# A nanobody interface on an OCP N-terminal domain

The target, a bacterial OCP N-terminal domain-containing protein, poses a mixed chemical problem. Its helices expose nonpolar side chains next to charged ones, while a neighbouring loop rich in small residues offers mostly backbone. A binder has to cover the nonpolar surface without leaving polar groups buried and unpaired.

Target sequence: MTYTQTSDPTIREHVQAWQKLDVDQQLALFWFIYKEMGGSITPAAPGASTVSPEIAEGLFNQVKELSHEQQLQVQRDLINKVDTQISREYGSLGDTTKLLFWYRLSQGMDNGTIIPVPSDYQLPSESKALFGRIQGLGFEQQITLFRDYVSPMGTGAKAGAEI

Starting nanobody: QVQLVESGGGLVQAGGSLRLSCAASGFIFDISATAWYRQAPGKEREWVAAIISFIGAIKYADSVKGRFTISRDNAKNTVYLQMNSLKPEDTAVYYCYVLSRDSYWGQGTQVTVSA

The two are predicted to dock like this:
């Protein structure tokens, strides 16, 4: 499976800055972005989705069955491209299914099904600065950024090389 | 190759309604988002409404909340913008946008709201 990345230098710079953060800082930043985006979202209308949720839900259910410690390790393994069964399964997903999977994980963090970010967590200065830059992007840039951040994770996927 | 074609624009009096349509001429793989933008004379293009396709969620700009509704008919591969309670400040060229592996912009359709 190949994954998409934009040529927009602003998006590429922000993705690279995110990826250079310590792995747990990357996860915390993801959560803070999710919480900001969630405040503006209206419930889905019939026919609005173009992605079948069953594939992402199937992978989410595998993670849900793990302990919170194991769930955190799965997330780290995805970012660090550690060769596990879940990382290979994730790597076989299309870009938008990867996005949906992370959205489901974030929903799980919100309700405690997935290991939450501590309620008193404060983003370190570097992550907070990047969060501020991401907040300044237009809607289409933010969605592209999120896709390009999650798409290279896991194992077995290649950047635009096949197909 | 693939083109987005908007239709449904026109002249309408304030308080009236229009329904914009956006149809794709071919298959667009792996859509992440579909949106409407608008551009009034002398102003920058601004975002109006979006479907975040991978979760099926909808987001609106504050200036149109409660008046505009975005929707999609998957059978027709068409995205709509229902615009109610139109105001003169809604006058603009409205553009359909699709984010997939690439970005696709429509040609635009003019909406003019008379006082």
């Amino acid at each position: 499976m190949t994954y998409t990345q934009t040529s927009d230098p602003t998006i590429r710079e922000h993705v690279q800055a995110w990826q250079k953060l310590d792995v747990d800082q990357q996860l915390a930043l993801f959560w803070f972005i999710y919480k900001e985006m969630g405040g503006s979202i209206t419930p889905a209308a019939p026919g609005a989705s173009t992605v079948s949720p069953e594939i992402a839900e199937g992978l989410f259910n595998q993670v849900k069955e793990l302990s919170h410690e194991q769930q955190l390790q799965v997330q780290r393994d995805l970012i660090n491209k550690v060769d596990t069964q879940i990382s290979r399964e994730y790597g076989s997903l299309g870009d938008t299914t990867k996005l949906l999977f992370w959205y489901r994980l974030s929903q799980g963090m919100d309700n405690g099904t997935i290991i939450p970010v501590p309620s008193d967590y404060q983003l370190p200065s570097e992550s907070k600065a990047l969060f501020g830059r991401i907040q300044g992007l237009g809607f289409e840039q933010q969605i592209t950024l999120f896709r390009d951040y999650v798409s290279p994770m896991g194992t077995g996927a290649k950047a635009g090389a096949e197909i | 190759q693939v083109q987005l074609v908007e239709s449904g624009g026109g002249l309408v009096q304030a308080g009236g309604s229009l329904r914009l349509s956006c149809a794709a001429s071919g298959f667009i793989f792996d859509i992440s988002a579909t949106a409407w933008y608008r551009q009034a004379p002398g102003k920058e293009r601004e975002w109006v409404a979006a479907i975040i396709s991978f979760i099926g969620a909808i987001k609106y700009a504050d200036s149109v909340k409660g008046r505009f509704t975005i929707s999609r008919d998957n059978a027709k591969n068409t995205v709509y913008l229902q615009m109610n309670s139109l105001k003169p400040e809604d006058t603009a060229v409205y553009y359909c946008y699709v984010l997939s592996r690439d970005s696709y912009w429509g040609q635009g359709t003019q909406v003019t709201v008379s006082a």

Residues are numbered sequentially along each chain, not by an antibody scheme. All structures and binding effects described here are computed rather than measured. Each mutant is compared with the parent, meaning the best design so far.

## CDR2 between the target's helices and loop

The binder variant carrying F54S in CDR2 and S100N in CDR3 shows a predicted loss of affinity. In the parent, Phe54 packs against the target's Thr96, Leu99 and Leu100, and the backbone of Ser100 hydrogen-bonds to target Arg147. The mutant cannot be placed reliably on the target. Serine probably leaves the nonpolar patch uncovered, although S100N may contribute.

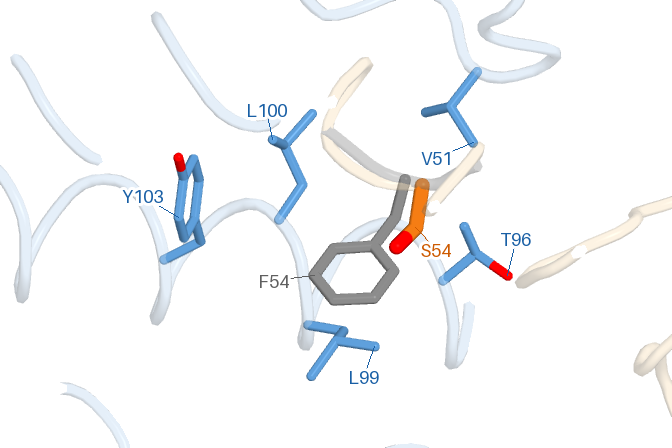
Binder substitution F54S near target Thr96, Leu99 and Leu100, with the old side chain gray, the new one orange and target residues blue. The close-ups each come from a single predicted structure, whose polar contacts are dashed; the text follows the consensus of the predictions, so the two can differ.

Adding G56T and A57G to CDR2 is expected to make binding tighter. Gly56 only grazes the target loop, whereas Thr56 forms a main-chain hydrogen bond with target Ala44. Gly57 gives up alanine's packing on target Ile41, and binder Phe54 trades target Thr96 for Ile143. Moving the flexible glycine along by one position may let the backbones pair better, despite some lost contact with target Thr42 and Thr144. This mutant becomes the parent.

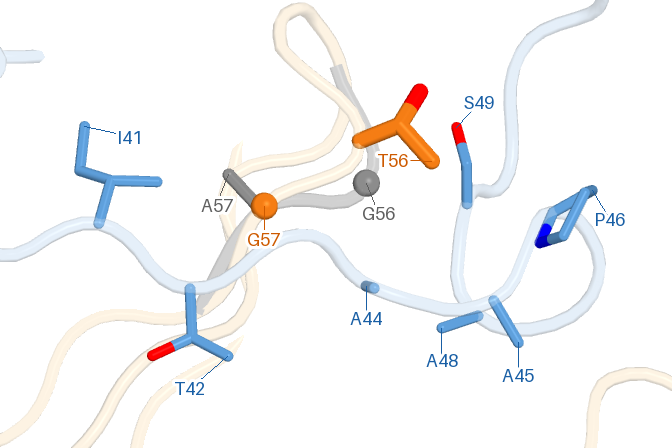
G56T and A57G beside target Ile41, Thr42 and Ala44.

## CDR1, CDR3 and the helical face

With D30Q in CDR1 and L99W in CDR3, predicted binding is greatly reduced. Binder Asp30 hydrogen-bonds to the backbone of target Asp95 and Thr96 and to the Thr96 side chain, while binder Leu99 rests on target Ile143. Glutamine removes a negative charge near Asp95, but its longer, neutral side chain may not reproduce those bonds, and tryptophan may crowd Ile143. No dependable model of the complex emerges to distinguish these explanations.

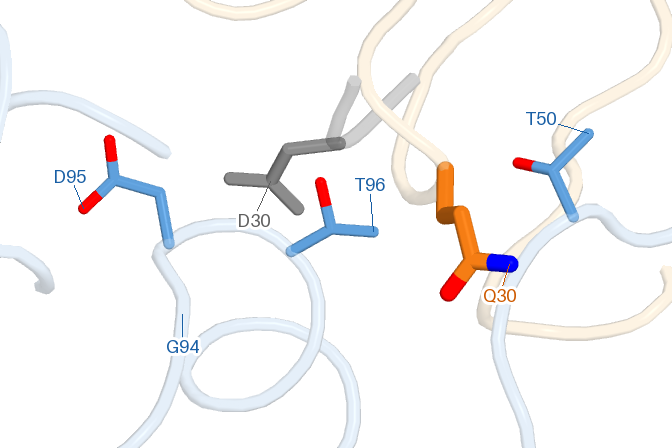
D30Q laid onto the parent's pose, near target Asp95 and Thr96.

The next mutant combines D30G, F54A and R101I, and the computed outcome is a steep decline in binding. Glycine deletes the carboxylate of Asp30, alanine deletes the ring lying on target Leu99, Leu100 and Ile143, and isoleucine replaces a CDR3 arginine that packs on target Thr4. The binding mode becomes uncertain, and any of these losses could be responsible.

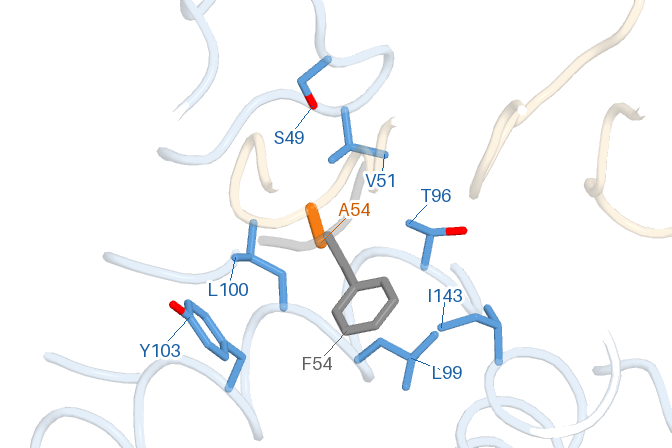
F54A laid onto the parent's pose, near target Leu99, Leu100 and Ile143.

The combination of S32T, Y97F and D102N leaves predicted affinity about level. In CDR1, Thr32 keeps serine's hydrogen bond to target Thr96. In CDR3, Phe97 packs on target Glu140 as tyrosine does, suggesting that the hydroxyl is dispensable, while Asn102 loosens a contact with target Ile163. The parent is retained.

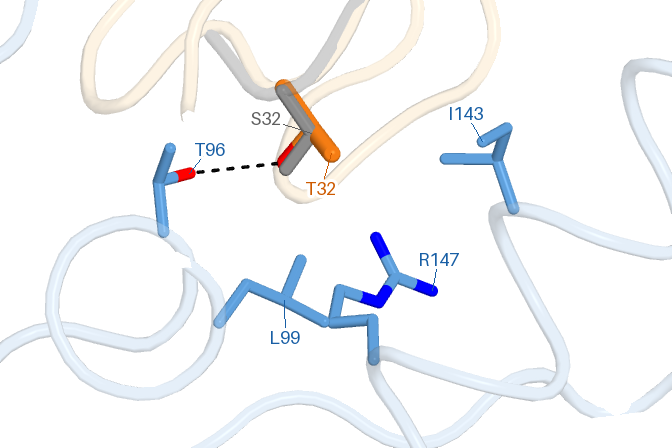
S32T near target Thr96 and Arg147.

Introducing Y97R and S100Y into CDR3 is expected to weaken binding. Arg97 replaces ring packing with a salt bridge to target Glu140, but the binder's framework Tyr37 loses its bond to that residue's backbone. Tyr100 no longer hydrogen-bonds to target Arg147, and binder Phe54 leaves target Ile143. The salt bridge, costly to desolvate, apparently fails to offset these losses, even with added packing from binder Ile52 and Lys59.

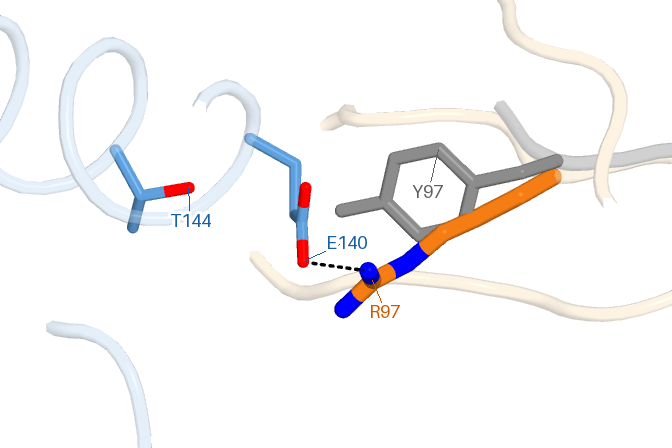
Y97R beside target Glu140 and Thr144.

With D30S, I55V and S100W applied, modelled binding falls sharply, and no reliable pose is found. Serine is shorter than Asp30 and uncharged, valine shortens a CDR2 side chain that reaches target Ile41 and Tyr103, and tryptophan adds bulk where the binder backbone meets target Arg147. Each could plausibly disturb the fit.

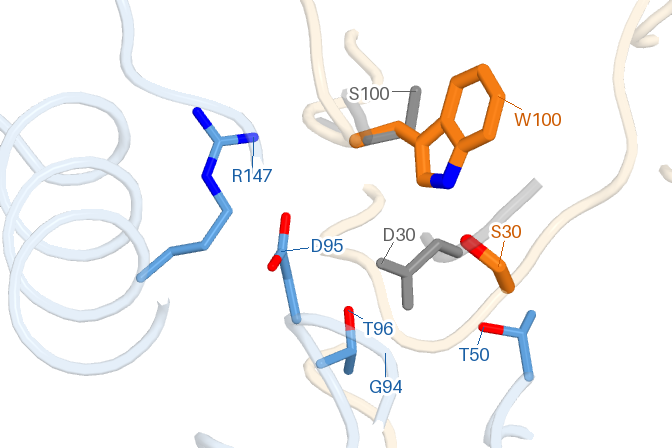
D30S and S100W laid onto the parent's pose, with target Asp95, Thr96 and Arg147.

## The nonpolar contacts of CDR2 and the edge of CDR3

CDR2 next receives I55M and I58A, and the predicted result is an improvement in binding. Met55 keeps isoleucine's contacts with target Ile41 and Tyr103 and also reaches target Met37, probably because its unbranched chain extends farther. Ala58 gives up packing on target Ala44 but preserves the main-chain bond to Thr42, and binder Lys59 settles against target Ile41. Both substitutions are carried forward in the new parent.

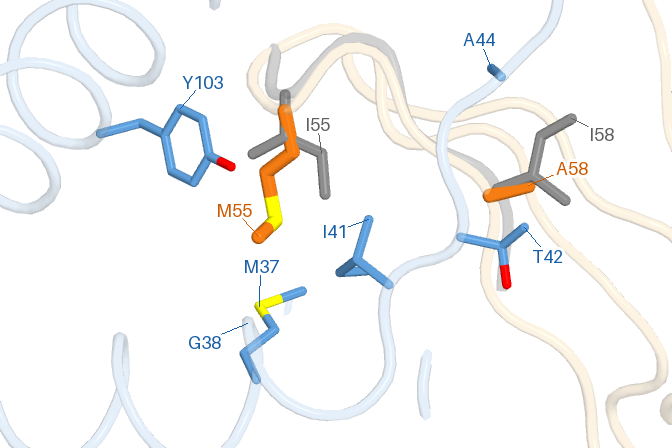
I55M and I58A among target Met37, Ile41, Thr42 and Tyr103.

The mutant with I52F and R101S shows a large predicted loss of affinity. In CDR2, Phe52 extends isoleucine's contact with target Phe139 to Ile41 and Ile143. Ser101 drops arginine's packing on target Thr4 and Gly160, and binder Asp30 gains a salt bridge to target Arg147. However, binder Thr56 loses its bond to Ala44 and Lys59 leaves Ile41. The larger ring may wedge CDR2 away from the target loop.

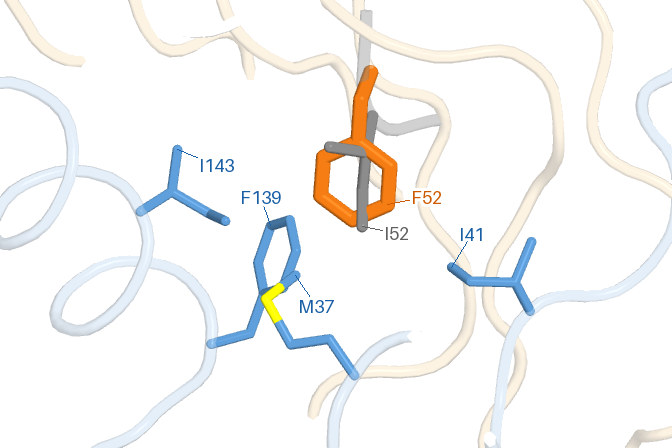
I52F among target Ile41, Phe139 and Ile143.

Adding F54I and R101L should, by prediction, make binding much weaker. Isoleucine is nonpolar, but its branched shape may not cover target Leu99, Leu100 and Ile143 as a flat ring does. Leucine also replaces the arginine lying against target Thr4 and Gly160. With no trustworthy pose, the two effects remain unresolved.

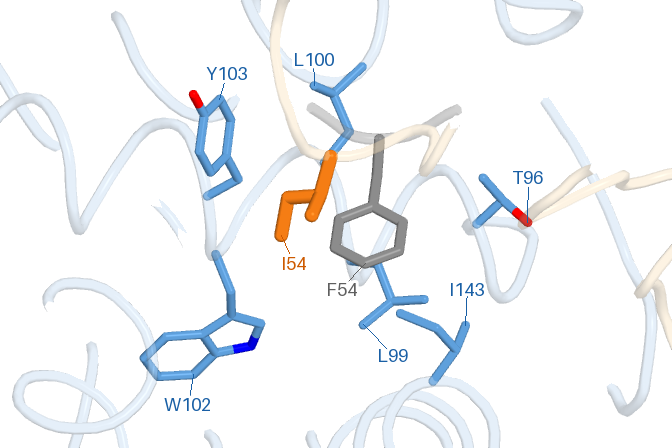
F54I laid onto the parent's pose, near target Leu99, Leu100 and Ile143.

With G57Y and A58I in place, computed binding is strongly reduced and the complex is poorly defined. Gly57 skims the target loop from Ile41 to Ala44, next to the main-chain bond between binder Ala58 and target Thr42. Earlier parents accommodate Ile58, so tyrosine is the likelier cause, through its bulk or the loss of glycine's flexibility.

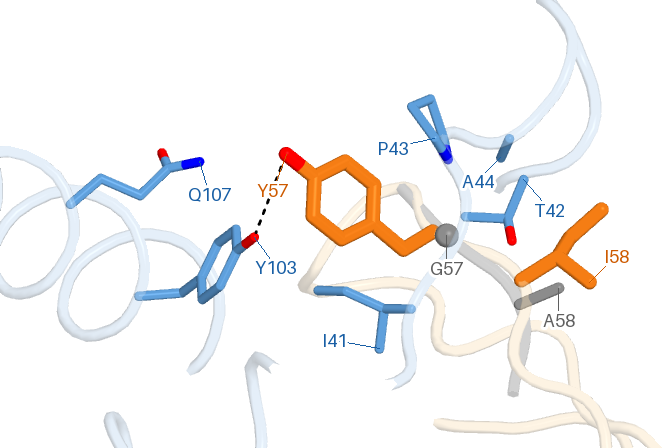
G57Y and A58I beside target Ile41, Thr42, Pro43 and Ala44.

Y97M and L99Y are made together in CDR3, and the outcome is a marked decline in predicted binding. Tyr99 retains leucine's packing on target Ile143 and adds hydrogen bonds to Thr144 and Arg147, but Met97 scarcely reaches target Glu140. Farther away, binder Thr56, Lys59 and Arg101 release target Ala44, Ile41 and Thr4, respectively. This suggests that the binder shifts as a whole, at a cost the new bonds do not repay.

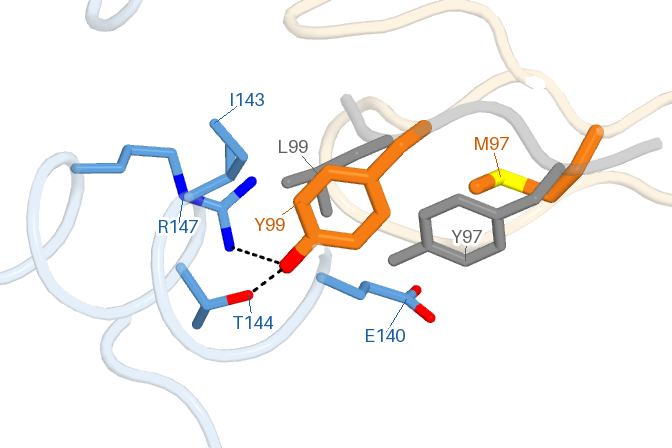
Y97M and L99Y near target Glu140, Ile143, Thr144 and Arg147.

## The surroundings of Ser49 and Arg147 on the target

The variant carrying S53F, R101S and S103E shows a predicted gain in affinity. In CDR2, Phe53 keeps serine's backbone hydrogen bond to target Ser49 and adds packing against it. In CDR3, Glu103 makes only glancing contact with target Glu140 and Thr144, and Ser101 gives up Thr4 and Gly160. Binder Asp30 forms a salt bridge with target Arg147 and binder Ile31 bonds to Thr96, while framework contacts with the target loop loosen.

That salt bridge appears in both mutants containing R101S, so removing the binder's arginine may let Arg147 approach CDR1. Their opposite outcomes also point to I52F as the earlier liability. No single substitution can be credited here, and all three pass into the parent.

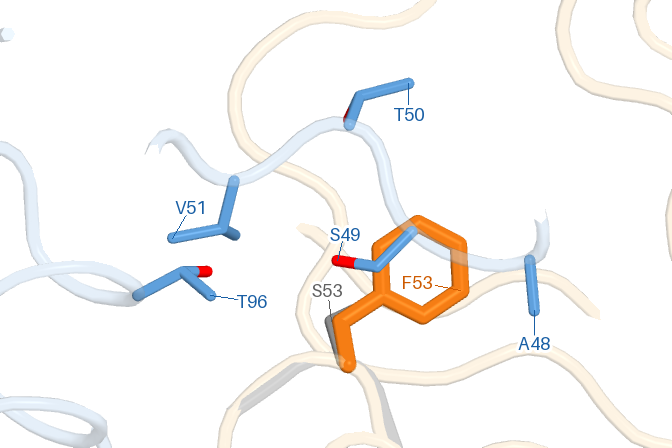
S53F beside target Ala48, Ser49 and Thr50.

Adding F54I and G57R is expected to make binding far weaker, and the mutant has no well-defined pose. It removes the ring from target Leu99, Leu100 and Ile143 and puts a long, charged side chain where glycine lies close to the target loop. Both positions feature in earlier losses, and either could explain this one.

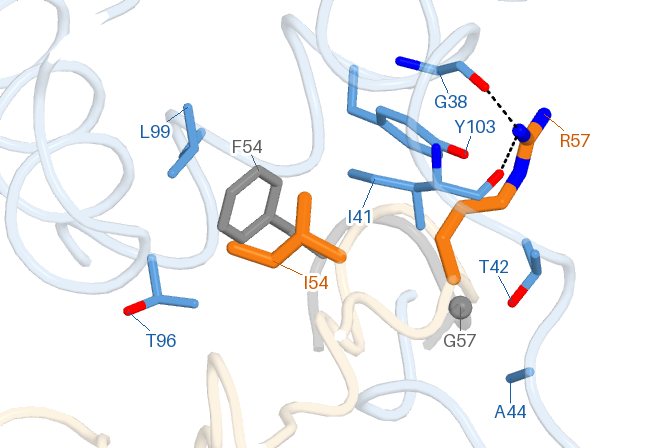
F54I and G57R with target Ile41, Thr42, Ala44 and Leu99.

With A33V, F53L and S101G applied, predicted binding is severely reduced. Valine enlarges a CDR1 residue already packed against target Phe139, leucine replaces the ring on target Ser49, and glycine may loosen CDR3 near Arg147. The mutant cannot be positioned with confidence, so the cause stays open.

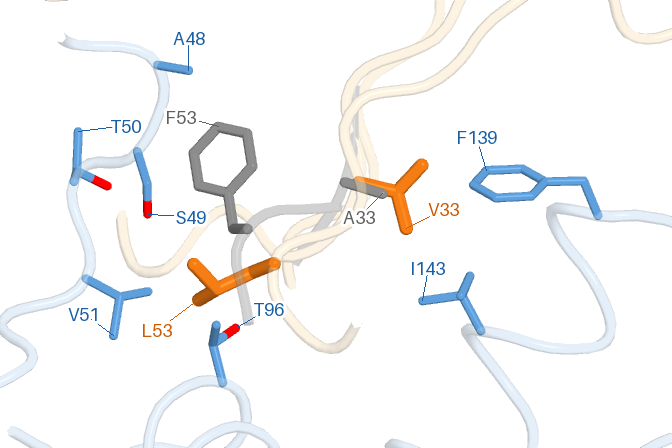
A33V and F53L laid onto the parent's pose, near target Ser49 and Phe139.

## What the target asks of a binder

The best design carries S53F, I55M, G56T, A57G, I58A, R101S and S103E. Its interface is modelled with confidence, and it is predicted to bind far better than the starting nanobody.

Final sequence: QVQLVESGGGLVQAGGSLRLSCAASGFIFDISATAWYRQAPGKEREWVAAIIFFMTGAKYADSVKGRFTISRDNAKNTVYLQMNSLKPEDTAVYYCYVLSSDEYWGQGTQVTVSA

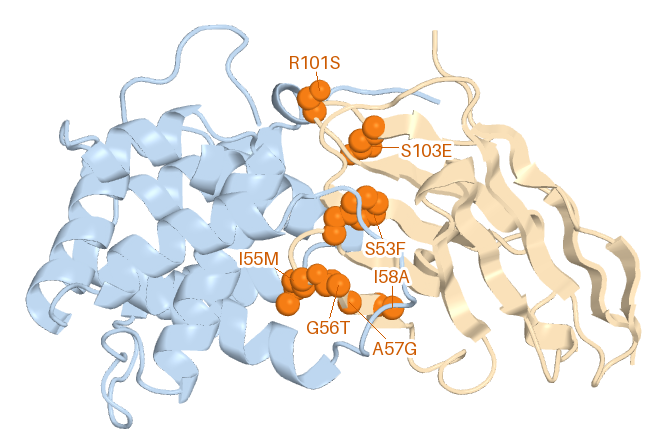
The final complex, with the target pale blue, the binder pale orange and side chains that differ from the start as orange spheres.

Because substitutions are tested in groups, preferences at single positions are inferences. The predictions favor a nonpolar core in CDR2, with Phe54 over target Leu99, Leu100 and Ile143, and a long, flexible Met55 reaching target Met37, Ile41 and Tyr103. Target Phe139 suits the binder's compact Ala33, Ala50 and Ile52, alongside framework Trp47. Along the target loop, the models favor Phe53 against Ser49 and main-chain pairing by binder Thr56 and Ala58, with glycine between them.

At the polar edge, they favor binder Asp30 bonding to target Thr96 and Arg147, with small serines at binder positions 100 and 101. An aromatic ring at binder position 97 and framework Tyr37 suit target Glu140, and binder Leu99 suits target Ile143. The predictions argue against replacing Asp30 or Phe54 and against bulky side chains at binder positions 52, 57, 99 and 100, especially where a local gain comes at the cost of backbone bonds elsewhere.